Shaping a minibinder against a Nocardioidaceae pyridoxamine 5'-phosphate oxidase putative domain

A tryptophan on one of the target's strands offers its broad indole ring to an incoming binder, amid hydrophobic side chains, arginines and a proline-bearing loop. The target is a pyridoxamine 5'-phosphate oxidase putative domain-containing protein from Nocardioidaceae, possibly one domain of a longer chain, and the binder has 72 residues. Nothing here was measured: every structure and outcome is computed.

The target sequence is: MTAALVAESARRSRVCWLSYAYDEAGDRVRVEGRLVWHLWHEDALVVLSCPGPAEQVLPGIDRTGRVEVTMRSKDTKGRLLTWTGMVEVVEVGTASWSGHVEALLGVRLNLPDVDAAREDWAEHGIIVRIRPLPAPVG

The starting binder is: QNFSFLDLFNADEEVLGAFLNFISKVQSFKRKSKDSKKAIKAAVKDFKKKLKKHKLTPEEMKVLEKAIEAVV

The two are predicted to dock like this:
Amino acid sequence: MTAALVAESARRSRVCWLSYAYDEAGDRVRVEGRLVWHLWHEDALVVLSCPGPAEQVLPGIDRTGRVEVTMRSKDTKGRLLTWTGMVEVVEVGTASWSGHVEALLGVRLNLPDVDAAREDWAEHGIIVRIRPLPAPVG
Amino acid sequence: QNFSFLDLFNADEEVLGAFLNFISKVQSFKRKSKDSKKAIKAAVKDFKKKLKKHKLTPEEMKVLEKAIEAVV
Repeated sequence: MTAALVAESARRSRVCWLSYAYDEAGDRVRVEGRLVWHLWHEDALVVLSCPGPAEQVLPGIDRTGRVEVTMRSKDTKGRLLTWTGMVEVVEVGTASWSGHVEALLGVRLNLPDVDAAREDWAEHGIIVRIRPLPAPVG
Repeated sequence: QNFSFLDLFNADEEVLGAFLNFISKVQSFKRKSKDSKKAIKAAVKDFKKKLKKHKLTPEEMKVLEKAIEAVV
């Protein structure tokens, strides 16, 4: 599995499946195969979690360090590609936040009020970057 | 038995997008109302109506019916 295959597969698709775990109230909670919207941006998978009628809520995504990403391979429609990524939370109020918001808005053609979306995402949203880790070394 | 959303891996991306919007609606209804059953039933009906445009096979429709059941 090459970094080029991951990047091209993520760039050519709009949805993927996330699997991860996080701690809540002393329990280890697992999210398995959660279908999400994504964007490939600056060598990372960008995912927004926001409680809105046109958005998705990803519990604990800001408290997990790693996710497994499953997506369609660019090489075959029926072949899935699964890779592990390191999760970085984008900090609200930074230039990075603003850049990621604009990139996400650029692909969200159905939003009737982009100014309202910017405000809503800043107040209630979480943006993460999921950067591919190299294949495991034995 | 538990349904896996990975069972949708062969669906057209436009169908997957419509399904994601459906999930968002159901989550929003459940968050905002104690009695969301009627709104969820209406959302299911609306989603199934949208699926008719995609002329899904009976087998594809079966997978999506299971996916709907897992969401509601």

The binder's N-terminal loop lies along the target's W17 and R72, while its first helix crosses the target's V15, L35, V36 and W37 and reaches the loop around P53. Each step modifies the running best, initially the starting design, and is compared with it.

The first step is A11->V, at a binder loop residue whose backbone hydrogen-bonds to the target's R72. Following this substitution, the target is predicted to be bound better, and V11 is carried forward. The hydrogen bond persists and no new contact appears, so the contacts do not explain the gain; a branched side chain may restrain the loop.

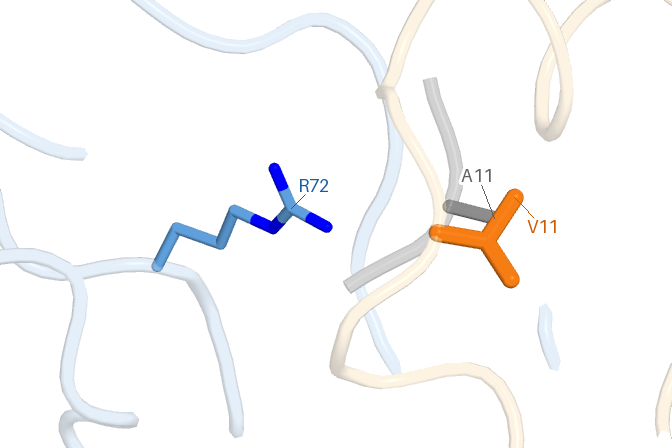
A11->V beside the target's R72, with the old side chain gray, the new one orange and target residues blue. In every panel, a dashed line is a polar contact in that particular model; some don't hold up in repeat predictions, and the text doesn't count them.

In L6->F/E13->F, the loop leucine rests on the target's W17 and T70, while the helical glutamate lies against target residues S13, R14 and V15 and hydrogen-bonds to the R14 backbone. The predicted consequence for complex formation is a loss, and neither is kept. F6 adds the target's G33 to its contacts, and F13 reaches R72 but gives up R14. A phenyl ring cannot replace that hydrogen bond, which may be the cost.

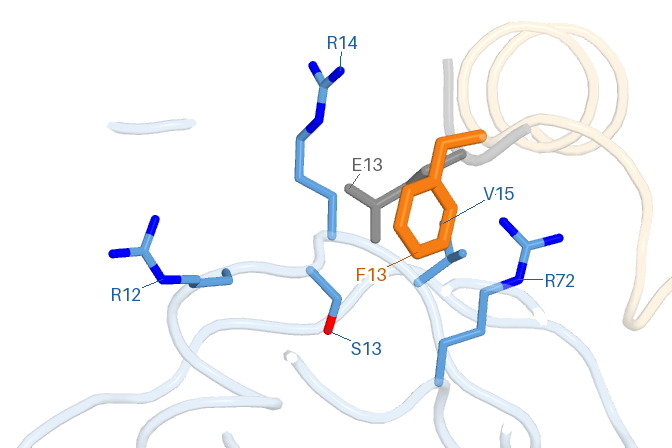
E13->F with the target's R12, S13, R14, V15 and R72.

S24->H/R31->H alters two helix positions: the serine contacts the target's A54, and the arginine lies on the target's P51 and hydrogen-bonds to the P51 and G52 backbone. In the model this form grips the target far less tightly and is discarded. H24 only grazes the target, and H31 has no lasting contact. Histidine plausibly lacks arginine's reach and may also be too bulky at 24.

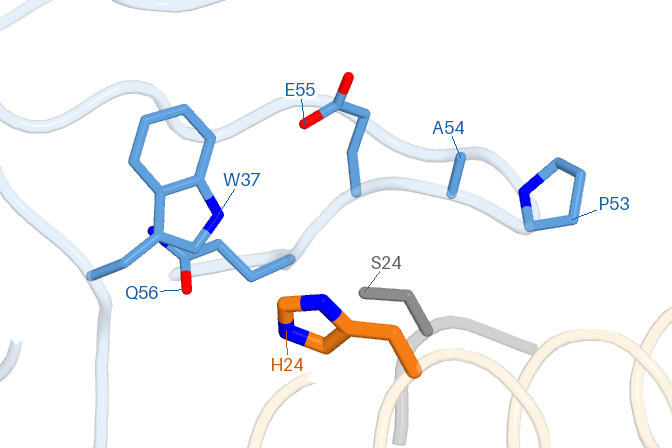
S24->H with the target's W37, P53, A54, E55 and Q56.

Next comes F9->I/L20->I. The loop phenylalanine touches the target's L80 and bonds through its backbone to R72; the helical leucine covers the target's V15, L35, V36 and W37. The interface is expected to become weaker, so the running best stands. Both isoleucines retain those contacts and I9 adds the target's W17, but the binder's F19 and S24 leave the target's L35 and A54, respectively. Altered shape may unsettle the helix, though neither substitution can be singled out.

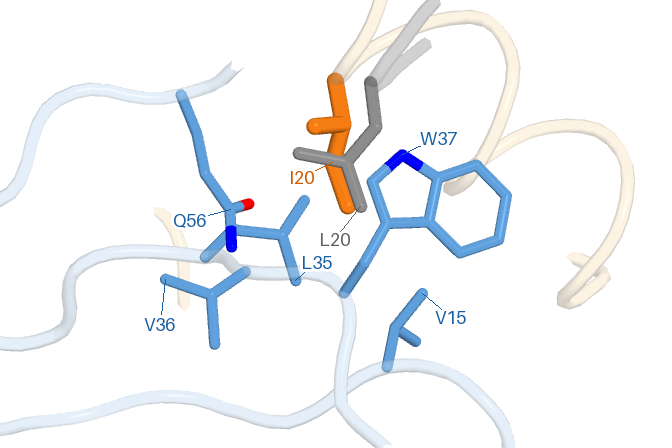
L20->I with the target's V15, L35, V36, W37 and Q56.

K25->R/S28->Y changes the helix opposite the target's P53, which the lysine brushes and the serine rests against. The pair appears beneficial to predicted binding and is adopted. R25 remains marginal and Y28 contacts the same proline. Aromatic rings stack well on proline, which could explain the gain, but the tyrosine is not tested alone.

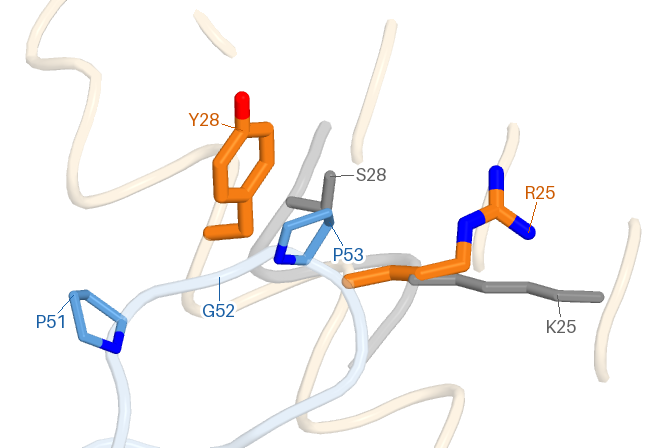
S28->Y and K25->R near the target's P51, G52 and P53.

D7->M/L20->I combines a loop aspartate that lacks steady target contact with the leucine on the target's V15, L35, V36 and W37. The target is predicted to be bound about as well as by the running best, which stays in place. I20 retains the leucine's partners, but the pose shifts. M7 now meets the target's W17, T70 and L80 and bonds to R72, while the binder's F3 takes over the W17 hydrogen bond from F5, and L6 leaves W17 and T70. The loop seems to trade one set of contacts for another.

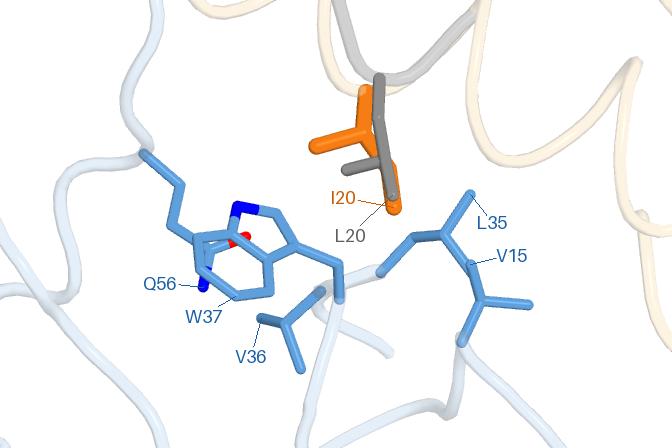
L20->I among the target's V15, L35, V36, W37 and Q56.

L6->H replaces only the loop leucine lying on the target's W17 and T70. The computed consequence is a large loss, and the leucine stays. H6 leaves both partners and merely skims the target's L80, while the binder's I23 loses the target's Q56. This single substitution suggests that the patch suits a nonpolar side chain much better than a polar imidazole.

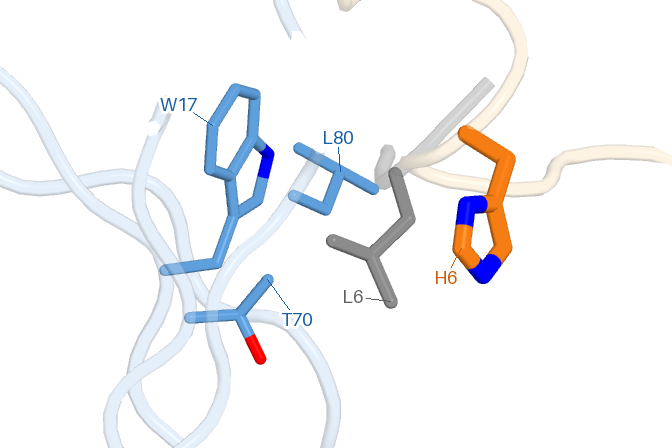
L6->H with the target's W17, T70 and L80.

In F3->N/I23->Q, the loop phenylalanine has no stable partner and the helical isoleucine touches the target's Q56. This form is modelled to grip more tightly and becomes the running best. N3 lightly meets the target's E32, and Q23 its R34 and L35. The binder's F5 gains a backbone-to-backbone hydrogen bond with the target's G33, although S24 loses its packing against the target's E55. Shedding an unused hydrophobic ring may let the loop settle along the strand.

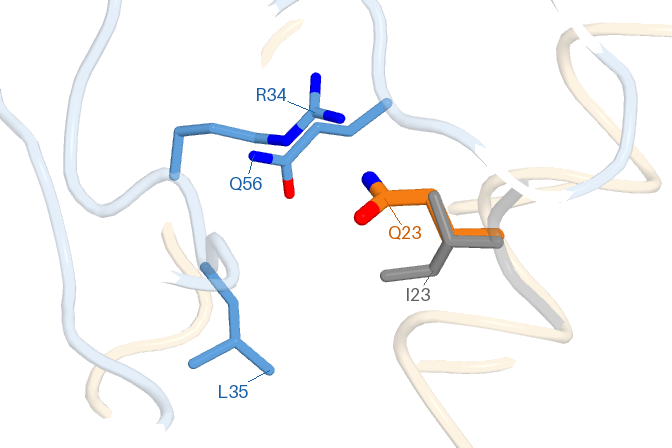
I23->Q with the target's R34, L35 and Q56.

L16->Y/L20->E replaces two helical leucines, the first against the target's V15, W17 and L35, the second against V15, L35, V36 and W37. The predicted interface becomes far weaker, and the pair is dropped. The model cannot place this binder reliably, so its contacts are unknown. Burying a carboxylate on a hydrophobic surface is probably costly, and tyrosine may add crowding.

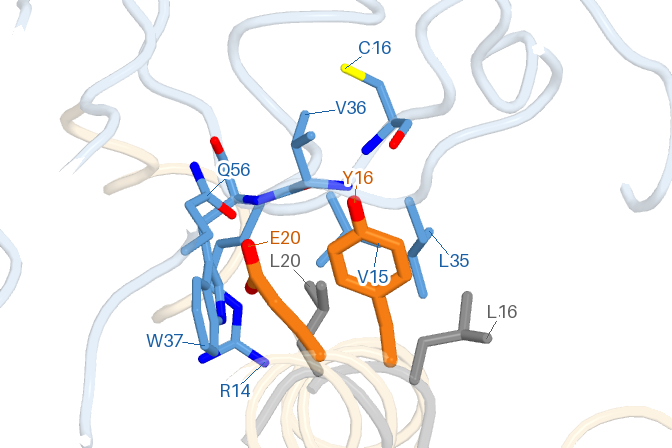
L20->E and L16->Y, laid onto the earlier design's pose, with the target's R14, V15, C16, L35, V36, W37 and Q56.

F5->I/R25->Y involves the loop phenylalanine whose backbone bonds to the target's W17 and G33, and the arginine at the fringe of the target's P53. It appears strongly detrimental to predicted binding and is not retained. Y25 settles on the proline, but I5 loses the G33 bond, the binder's E13 and L20 both leave the target's V15, and E13 also leaves S13. Small gains elsewhere seem unable to offset this loosening.

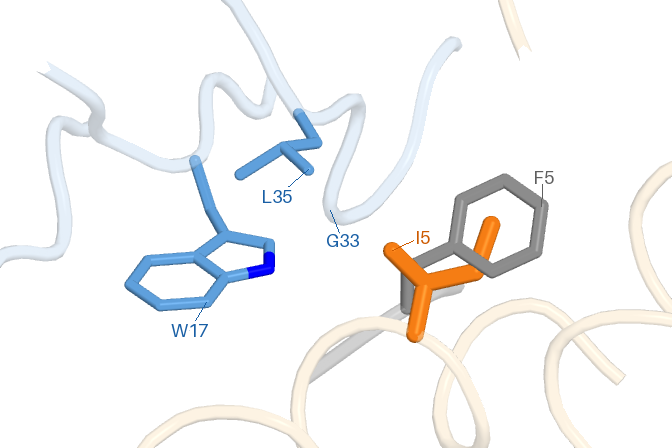
F5->I with the target's W17, G33 and L35.

L20->V/S24->L changes the leucine over the target's V15, L35, V36 and W37, and the serine that hydrogen-bonds to the target's E55 backbone. The target is expected to be bound far worse, leaving the running best unchanged. V20 no longer reaches V36, and L24 contacts the target's A54, E55 and Q56 without the hydrogen bond. The binder's F5 also loses its bond to the target's G33. Less bulk at 20 and more at 24 may seat the helix poorly.

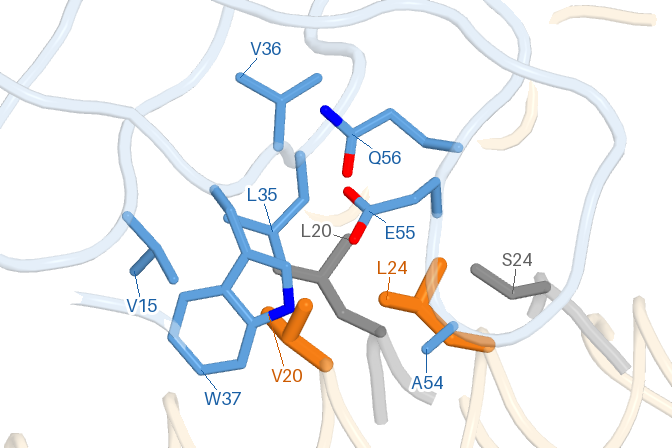
L20->V and S24->L with the target's V15, L35, V36, W37, A54, E55 and Q56.

S4->K/S24->A removes a loop serine that grazes the target's E32 and G33, and the helical serine bonded to the target's E55 backbone. The predicted result is a loss, so both serines remain. K4 finds no steady partner, A24 touches the target's A54 and E55, and the bond between the binder's F5 and the target's G33 disappears. Since even a small replacement at 24 accompanies a loss, the hydroxyl may matter, though the lysine could be responsible.

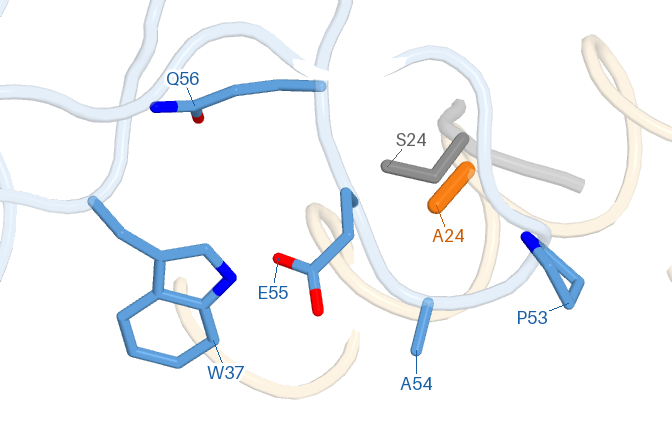
S24->A with the target's W37, P53, A54, E55 and Q56.

L6->I/L20->I exchanges two leucines for their isomer, one lying on the target's W17, T70 and L80, the other on V15, L35, V36 and W37. This form is predicted to grip more tightly and is carried forward. Both positions keep their partners. The binder's N21 gains a hydrogen bond to the target's W37, and its S4 and F9 reach the target's E32 and G78, respectively, while its F19 leaves L35. Having now accompanied a loss, a tie and a gain, I20 seems to depend on context.

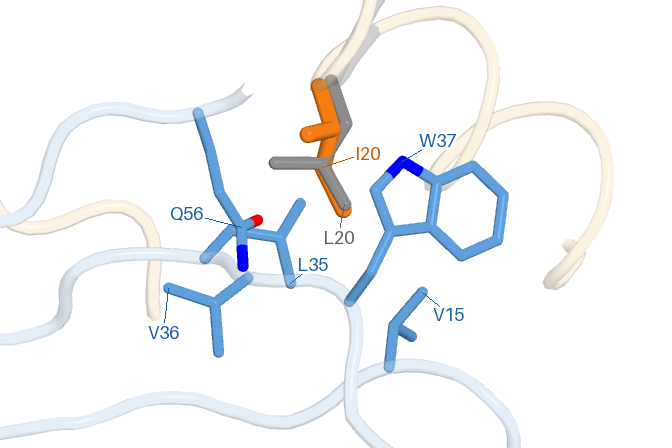
L20->I against the target's V15, L35, V36, W37 and Q56.

R25->G/Q27->K alters the helical arginine near the target's P53 and a glutamine that hydrogen-bonds to the target's R34. The modelled interface becomes far weaker, and both are set aside. K27 puts positive charge close to R34, and the newly gained contacts of the binder's S4, F9 and N21 vanish. Repulsion is a likely cause, and glycine may also destabilize the helix.

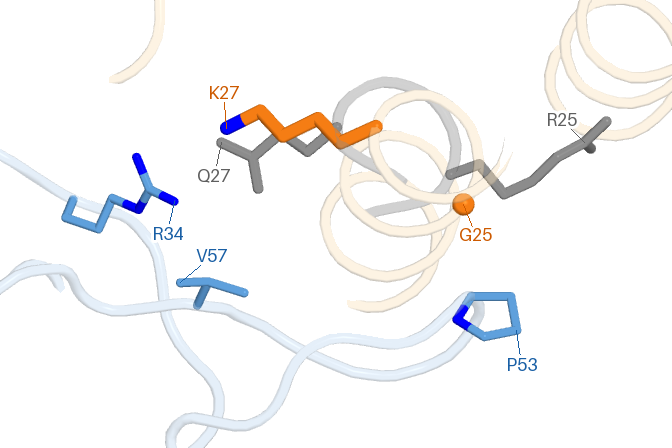
Q27->K and R25->G with the target's R34, P53 and V57.

N10->K/Q27->E changes a loop asparagine in slight contact with the target's R72, K77 and G78, along with the glutamine bonded to the target's R34. The pair appears beneficial to predicted binding and is kept. E27 forms a salt bridge with R34, K10 only brushes R72, and the binder's S4 leaves the target's E32. Charge complementarity would fit both substitutions at 27, although neither is isolated.

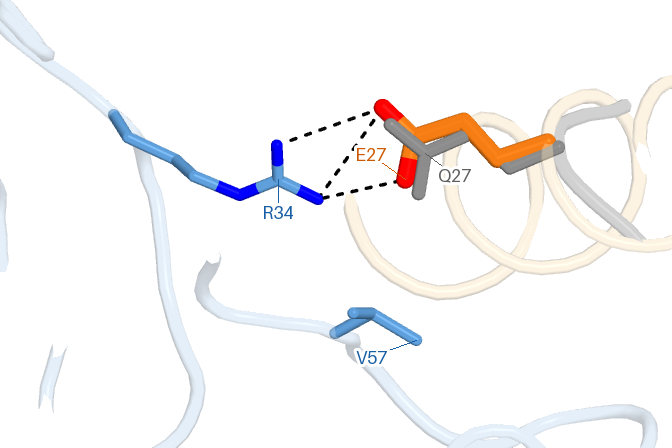
Q27->E with the target's R34 and V57.

D7->M/V11->G replaces the loop aspartate with no regular target partner and the valine whose backbone bonds to the target's R72. The target is predicted to be bound far worse, and the running best is retained. The pose shifts: G11 loses the hydrogen bond, M7 scarcely meets the target's L80, the binder's F5 loses its bonds to the target's W17 and G33, and I6 leaves T70. Glycine may make the loop too flexible, though both variants carrying M7 change pose.

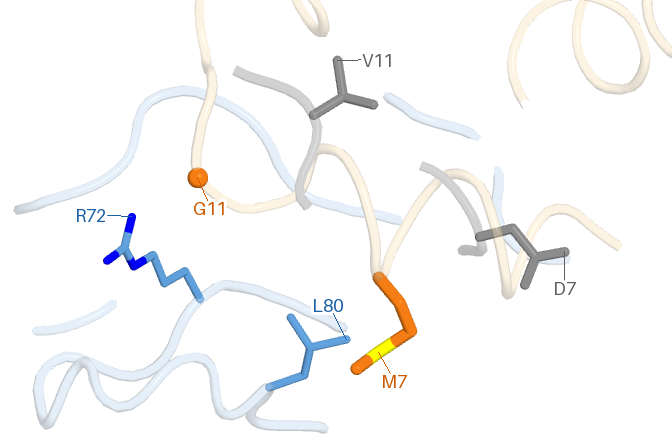
V11->G and D7->M with the target's R72 and L80, the old binder laid onto the new pose.

The best design overall carries F3->N/L6->I/N10->K/A11->V/L20->I/I23->Q/K25->R/Q27->E/S28->Y. It is predicted to bind far better than the starting design, with a confidently modelled interface.

Its sequence is: QNNSFIDLFKVDEEVLGAFINFQSRVEYFKRKSKDSKKAIKAAVKDFKKKLKKHKLTPEEMKVLEKAIEAVV

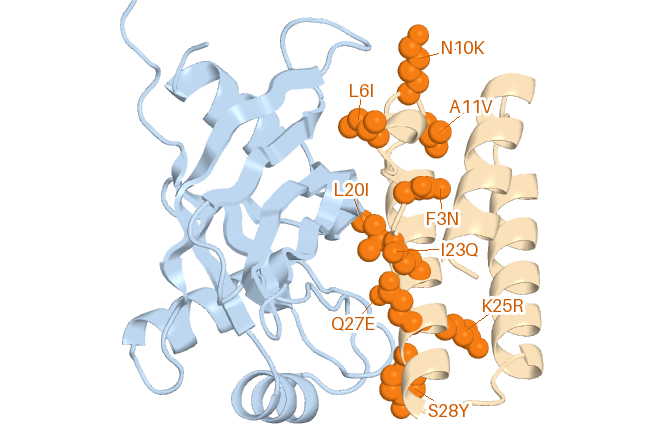
The whole final complex, with the target pale blue, the binder pale orange and side chains that differ from the start as orange spheres.

The predictions favor a binder loop held by backbone hydrogen bonds, from F5 to the target's W17 and G33 and from F9 and V11 to the target's R72. Valine is preferred to alanine at binder position 11, and an aliphatic residue at 6, together with F9, covers the target's W17 and L80. On the helix, they favor leucine at 16 and leucine or isoleucine at 20, over the hydrophobic surface around the target's V15 and L35. Polar residues surround this core: the binder's E13 bonds to the target's R14 backbone, N21 to W37 and R31 to the P51 backbone, while an acid at 27 faces R34. Serine at 24 and tyrosine at 28 appear to suit the target's P53 loop. The predictions argue against histidine at 6 and, less certainly because these substitutions come in pairs, against charge at 20, bulk at 24, positive charge at 27, a shorter side chain at 31, and glycine at 11 or 25.